Side-chain changes in a minibinder against a Methylobacterium DUF2188 protein

The target was a DUF2188 domain-containing protein from Methylobacterium.

Target sequence: MAASPPPAPYRLQCVVHRESASGIIIHDEQILAPSENAAVADAKARFAQLLAGRSGSAALRDRAGRVVWSRRQNTPSGSATPEPEG

Starting binder sequence: SEESFEEITEEDFEAMKRDFESYVSNVAEEYGVDAEELMALAYELASKDDKEEYIEAAEELADAKGLSEDFYDDAILLYLQALQIRYYEKQLQ

The predicted pose of the binder on its target:
């Protein structure tokens, strides 16, 4: 009978750009998940959270270090804010 | 607390290296950068275990080549992958 598999460690590595473009934030954290699909779902949510509307990139690695998911998020650098003609 | 990677087999490690090399080639082709130089840079900086030096080197490379923020991100991620490869290389000796 199948029991829930124990969670396995994955590593989420992210680069997040500061708005002023003078630096980056590097995150390298562990995600415990019962499957690769679950780890990917958690990584997507966590990456969006870390981005907080900024640009960045991420790679998720399994316990063997293989990249099982990656993403590049380019933020439109100035949301189109229409300015009235003056 | 110490971050550690799980143990891997020699076969898995070789697959990881092939995946890294393929990714380096793709990035190099996309941005018109020499693949061997990019790979050597990532490995050299990973051997120092000093991410601030790598960040500066990646910035200098991107600026010198007139390359975009996307390239800069890929260079950082390549560095992180090279760190992992160096870690396992040491473990398997």
């Amino acid at each position: 009978m199948a029991a829930s598999p124990p969670p396995a460690p994955y590593r989420l590595q992210c680069v997040v750009h500061r708005e002023s473009a003078s630096g980056i934030i590097i995150h390298d954290e562990q995600i415990l998940a019962p499957s690769e699909n679950a780890a990917v779902a958690d990584a997507k949510a966590r990456f969006a959270q870390l981005l907080a509307g900024r640009s960045g990139s991420a790679a998720l690695r399994d316990r063997a270090g293989r990249v099982v998911w990656s993403r590049r998020q380019n933020t439109p650098s100035g949301s189109a804010t229409p300015e009235p003609e003056g | 607390s110490e971050e550690s990677f799980e143990e891997i087999t020699e076969e898995d490690f070789e697959a990881m290296k092939r995946d890294f090399e393929s990714y380096v080639s793709n990035v190099a082709e996309e941005y018109g950068v020499d693949a061997e130089e990019l790979m050597a840079l990532a490995y050299e900086l990973a051997s120092k275990d000093d991410k601030e030096e790598y960040i500066e080197a990646a910035e200098e490379l991107a600026d010198a080549k007139g390359l975009s923020e996307d390239f800069y991100d890929d260079a950082i991620l390549l560095y992180l992958q090279a760190l992992q490869i160096r870690y396992y290389e040491k473990q398997l000796q």

All structures were computed, and every effect on binding reflects a prediction model's assessment of the interface, not a measurement.

The first variant, D73I, was inferior by the score to the starting design, which remained the baseline. Asp73, in helix 4 of the binder, had lain against Val15, His17 and Ser57 of the target's strands and formed hydrogen bonds with the latter two. With isoleucine there, the model could not place the binder reliably. A hydrocarbon side chain might suit the valine, but it cannot accept hydrogen bonds, and their loss was the likely cost.

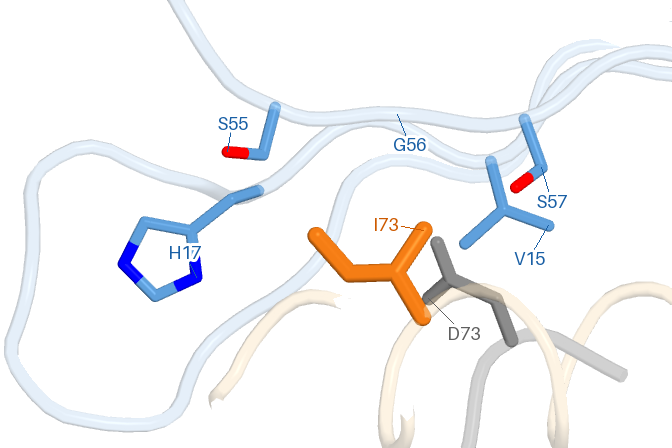
D73I beside target Val15, His17 and Ser57, with the old side chain in gray, the new one in orange and the target's residues in blue. The close-ups each come from a single predicted structure, whose polar contacts are dashed; some don't hold up in repeat predictions, and the text doesn't count them.

I55V left predicted affinity about level and was not kept. Ile55, in helix 3, had made hydrophobic contact with the target's Ile24 and Ile26. Valine preserves that chemistry with one carbon fewer, which may explain the tolerance, although the variant's modelled complex was too uncertain to show whether the contacts survived.

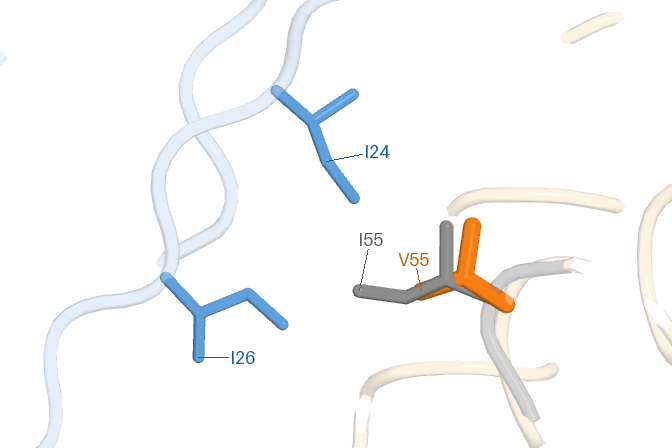
I55V with target Ile24 and Ile26.

The change I8W likewise made little difference to the score, and the baseline stood. Ile8, in the binder's N-terminal loop, had only grazed the target's Arg63. Tryptophan offers a broad ring on which an arginine can stack, but no dependable binding arrangement emerged to suggest that it did so.

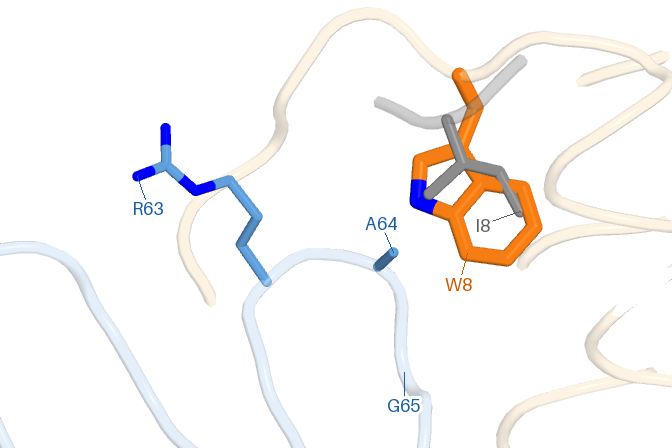
I8W, with the variant laid onto the earlier design's pose, near target Arg63, Ala64 and Gly65.

With F5Y, predicted affinity rose sharply, and this variant became the baseline. Phe5, in the same loop, had rested against the target's Arg11, and Tyr5 did so too. Tyrosine retains the aromatic face and adds a hydroxyl, which could suit a charged, partly exposed surface. No new hydrogen bond appeared at this position, however, so the contacts did not account for the size of the gain.

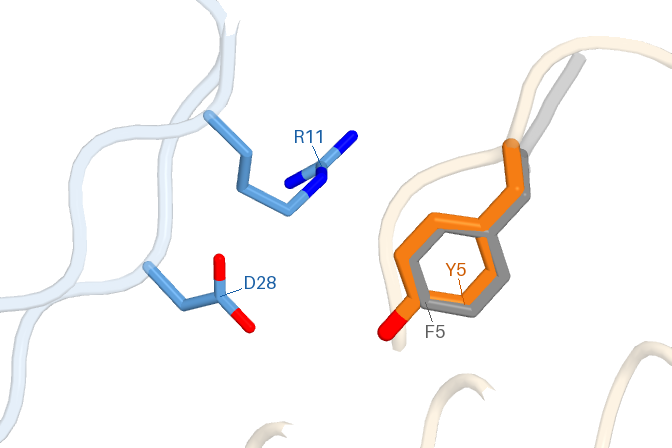
F5Y, with the old binder laid onto the new pose, beside target Arg11 and Asp28.

Q81S was inferior to the new baseline by the score and was discarded. Gln81, in helix 4, had packed against the target's Arg61, whereas the shorter serine made only marginal contact with Arg61 and Gln13. Farther along the interface, the binder's Tyr72 lost contact with target His17, and its Ile76 with target Ile24. Shortening this side chain may therefore have loosened the seating of the whole helix.

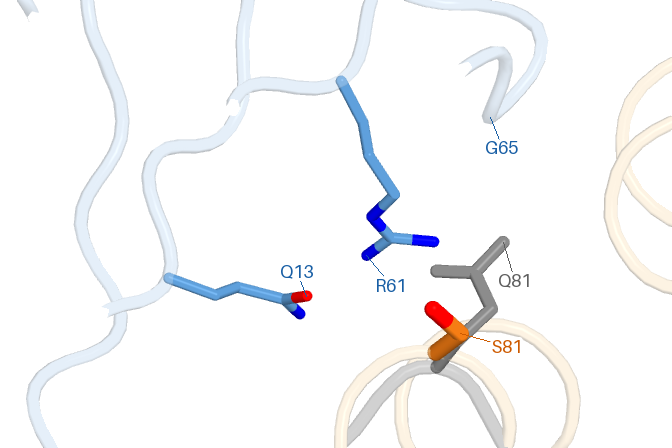
Q81S with target Gln13, Arg61 and Gly65.

Predicted affinity fell steeply with M16E, which was also rejected. Met16, in helix 1, had covered Ala64 and Gly65 in a loop of the target, and the glutamate variant had no credible docked structure. These small residues present mostly backbone and a methyl group. A flexible, nonpolar methionine can lie across such a surface, while a carboxylate would probably be stripped of water with little compensation.

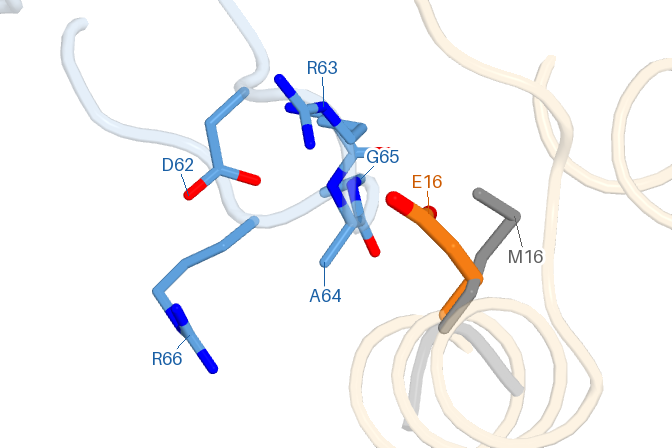
M16E, with the variant laid onto the earlier design's pose, against the target loop from Asp62 to Arg66.

Q81E proved far inferior by the score, so the baseline kept its glutamine. The contact of Gln81 with target Arg61 gave way to an uncertain placement of the binder. Glutamate has nearly the same shape and might have been expected to pair with the arginine. The result suggested that length alone was insufficient and that the neutral amide, which can donate as well as accept hydrogen bonds, mattered.

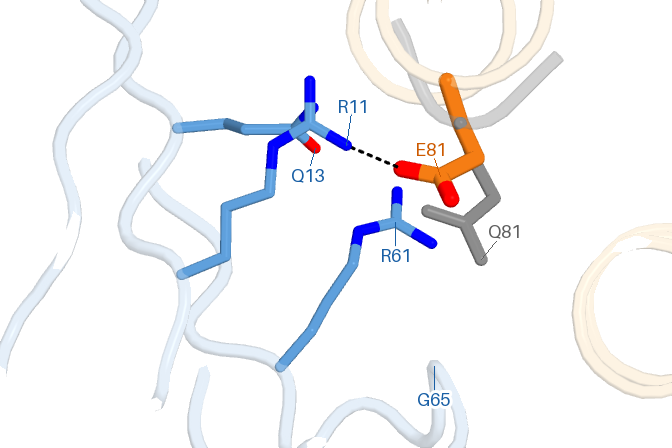
Q81E with target Arg11, Gln13, Arg61 and Gly65.

D73H brought a large fall in predicted affinity and was set aside. In the baseline, Asp73 touched the target's Val15 and Ser57 and was hydrogen-bonded to His17 and Ser57; with histidine, no trustworthy complex was obtained. Histidine can form hydrogen bonds, but it is bulkier and lacks the negative charge. Together with the isoleucine result, this pointed to a site suited to a compact carboxylate.

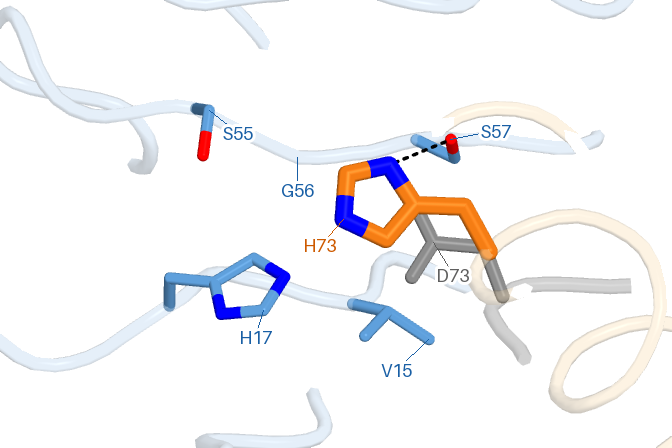
D73H with target Val15, His17 and Ser57.

The variant Q81A was much inferior by the score and was dropped. Alanine favors helices, but its methyl group has neither the reach nor the polarity of the glutamine that had met target Arg61. The binder's position again became uncertain, and any benefit to helix 4 apparently failed to offset the missing side chain.

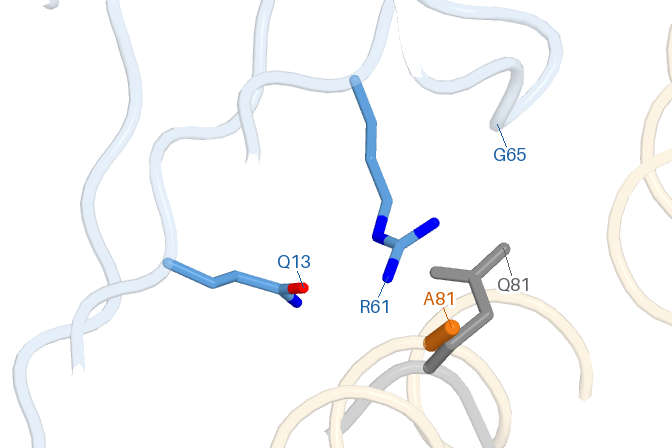
Q81A with target Gln13, Arg61 and Gly65.

For E6M, predicted affinity was essentially unchanged, and the change was not adopted. Glu6, in the N-terminal loop, had packed against the target's Pro9. Methionine retained that contact and reached target Gln30, while the binder's Tyr23 came to rest on target Arg61. The position evidently did not need its negative charge, but the added contacts brought no clear advantage.

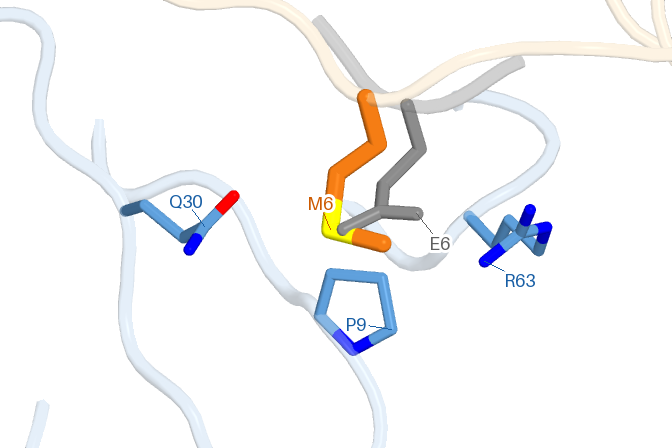
E6M with target Pro9, Gln30 and Arg63.

Q81N lowered predicted affinity greatly, leaving the baseline as it was. Asparagine, an amide one methylene shorter than glutamine, still lay against target Arg61. The binder even gained a salt bridge from Glu6 to target Arg63 and a hydrogen bond from Tyr31 to target Arg72. These contacts did not explain the fall, though the shorter side chain may have held its amide in a less useful position.

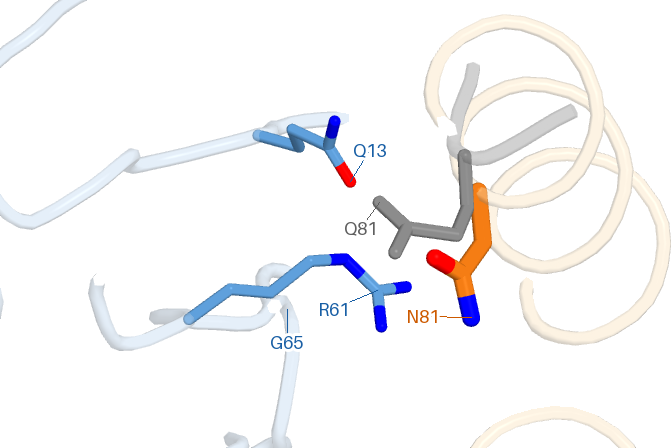
Q81N with target Gln13, Arg61 and Gly65.

By the score, Q81T was far inferior, and it too was discarded. Where Gln81 had met target Arg61, the threonine variant yielded no reliable interface. Threonine is short, lacks the amide and branches close to the backbone, which helices tolerate poorly. Why serine had been less damaging than the other replacements remained unclear.

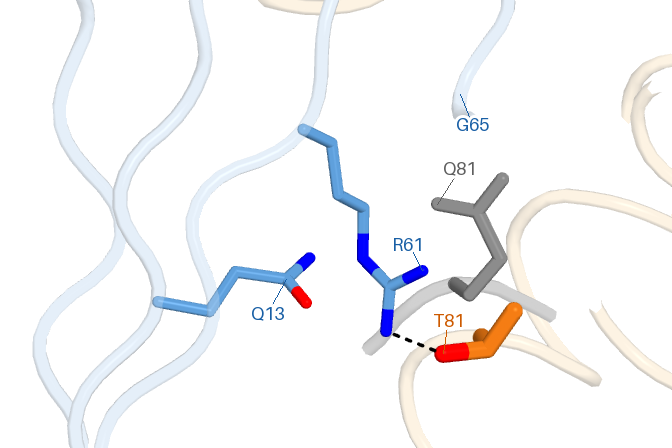
Q81T with target Gln13, Arg61 and Gly65.

E6Y raised predicted affinity and joined F5Y in the baseline. Glu6 had contacted only the target's Pro9, whereas Tyr6 lay against both Pro9 and Arg63. Elsewhere, the binder's Asp19 formed a salt bridge with target Arg61. Aromatic rings pack well on proline and on the flat end of arginine. Since methionine had brought no gain, the benefit probably came from features of tyrosine beyond simple removal of the charge.

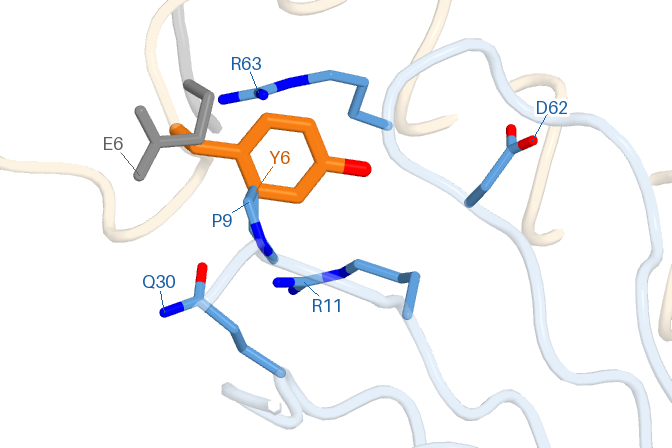
E6Y with target Pro9, Arg11, Gln30 and Arg63.

Repeated on the F5Y+E6Y baseline, Q81A caused a steep fall in predicted affinity and was rejected. Here Gln81 packed against target Arg61 and was hydrogen-bonded to both Gln13 and Arg61, while alanine scarcely reached either. The loss of this polar bridge between two target strands offered a plausible reason for the result.

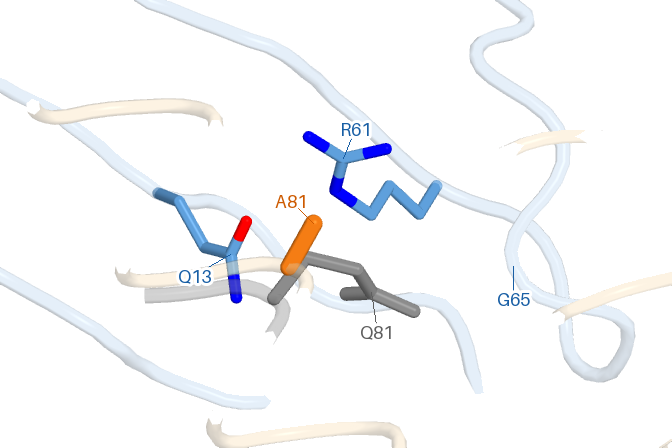
Q81A in the F5Y+E6Y binder, with target Gln13, Arg61 and Gly65.

Q81N on the same baseline was far inferior by the score and was not retained. Asn81 still touched target Arg61 but made neither of glutamine's hydrogen bonds, and the salt bridge between binder Asp19 and that arginine disappeared. The amide seemed to need the full length of glutamine to engage its partners.

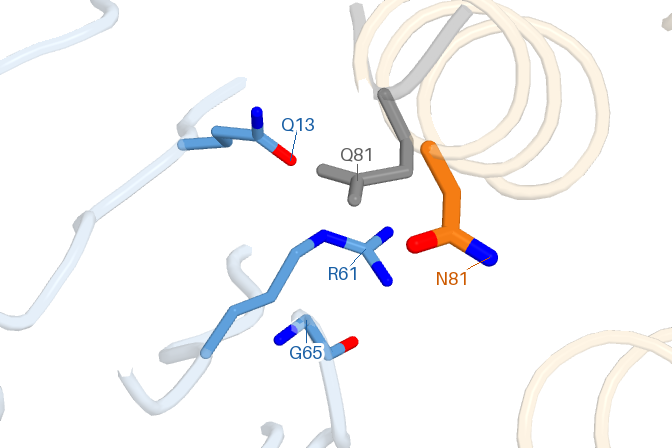
Q81N in the F5Y+E6Y binder, with target Gln13, Arg61 and Gly65.

With D19N, predicted affinity rose, and the change was carried forward. Asp19, in helix 1, had formed a salt bridge with target Arg61 and packed against Arg66. Asparagine kept the Arg66 contact but exchanged the salt bridge for a hydrogen bond to the backbone of target Ala64. Unlike a carboxylate, its amide can donate to a backbone carbonyl, which may have secured the target loop beside the binder's Met16.

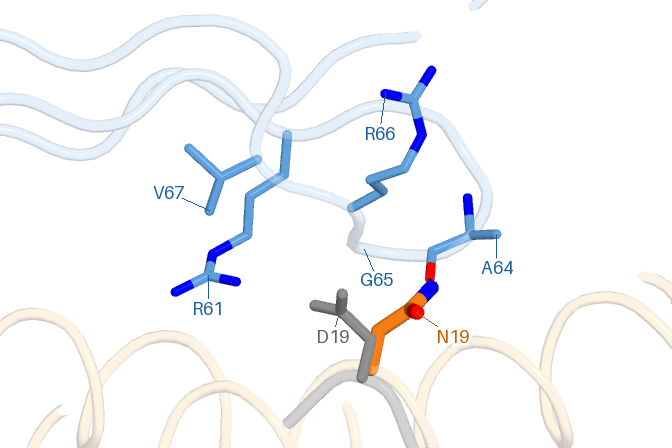
D19N with target Arg61, Ala64, Gly65 and Arg66.

The best design overall was thus F5Y+E6Y+D19N, which was far superior to the starting design by the score and had a confidently predicted interface.

Final binder sequence: SEESYYEITEEDFEAMKRNFESYVSNVAEEYGVDAEELMALAYELASKDDKEEYIEAAEELADAKGLSEDFYDDAILLYLQALQIRYYEKQLQ

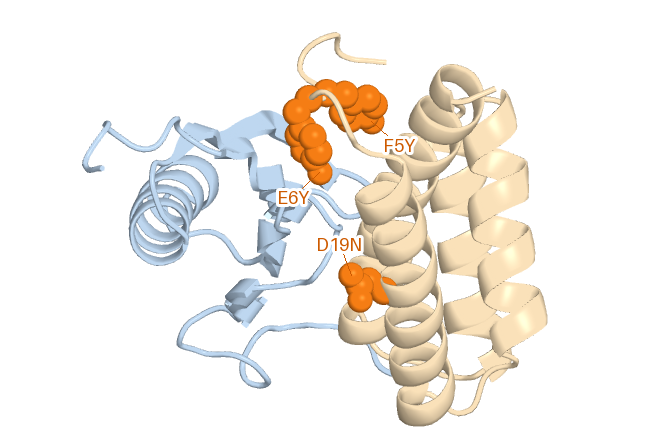
The whole final complex, with the target in pale blue, the binder in pale orange and the side chains that differ from the start as orange spheres.

Taken together, the predictions favored a binder that laid helix 4 across the target's strands, with a hydrophobic center and closely fitted polar residues on either side. Binder Ile76, Leu77 and Leu80, supported by Ile55 and Tyr72, covered target Val15, Ile24 and Ile26; of these binder positions, only 55 was varied. Position 73 was best served by aspartate, bonded to target His17 and Ser57, and position 81 by glutamine, bonded to target Arg61. Binder Asp70 and Asp74, also untested, paired with target Arg72.

Beyond that helix, the predictions favored tyrosines at binder positions 5 and 6, against target Arg11, Pro9 and Arg63. The target's Ala64 and Gly65 were best met by nonpolar methionine at position 16, with asparagine at 19 bonding to the Ala64 backbone. They disfavored isoleucine or histidine at 73, glutamate at 16, and every shorter or charged replacement tried at 81. Although the target surface was rich in arginine, acidic residues were not automatically preferred: at positions 6, 16, 19 and 81, a suitably shaped neutral side chain gave the higher predicted affinity.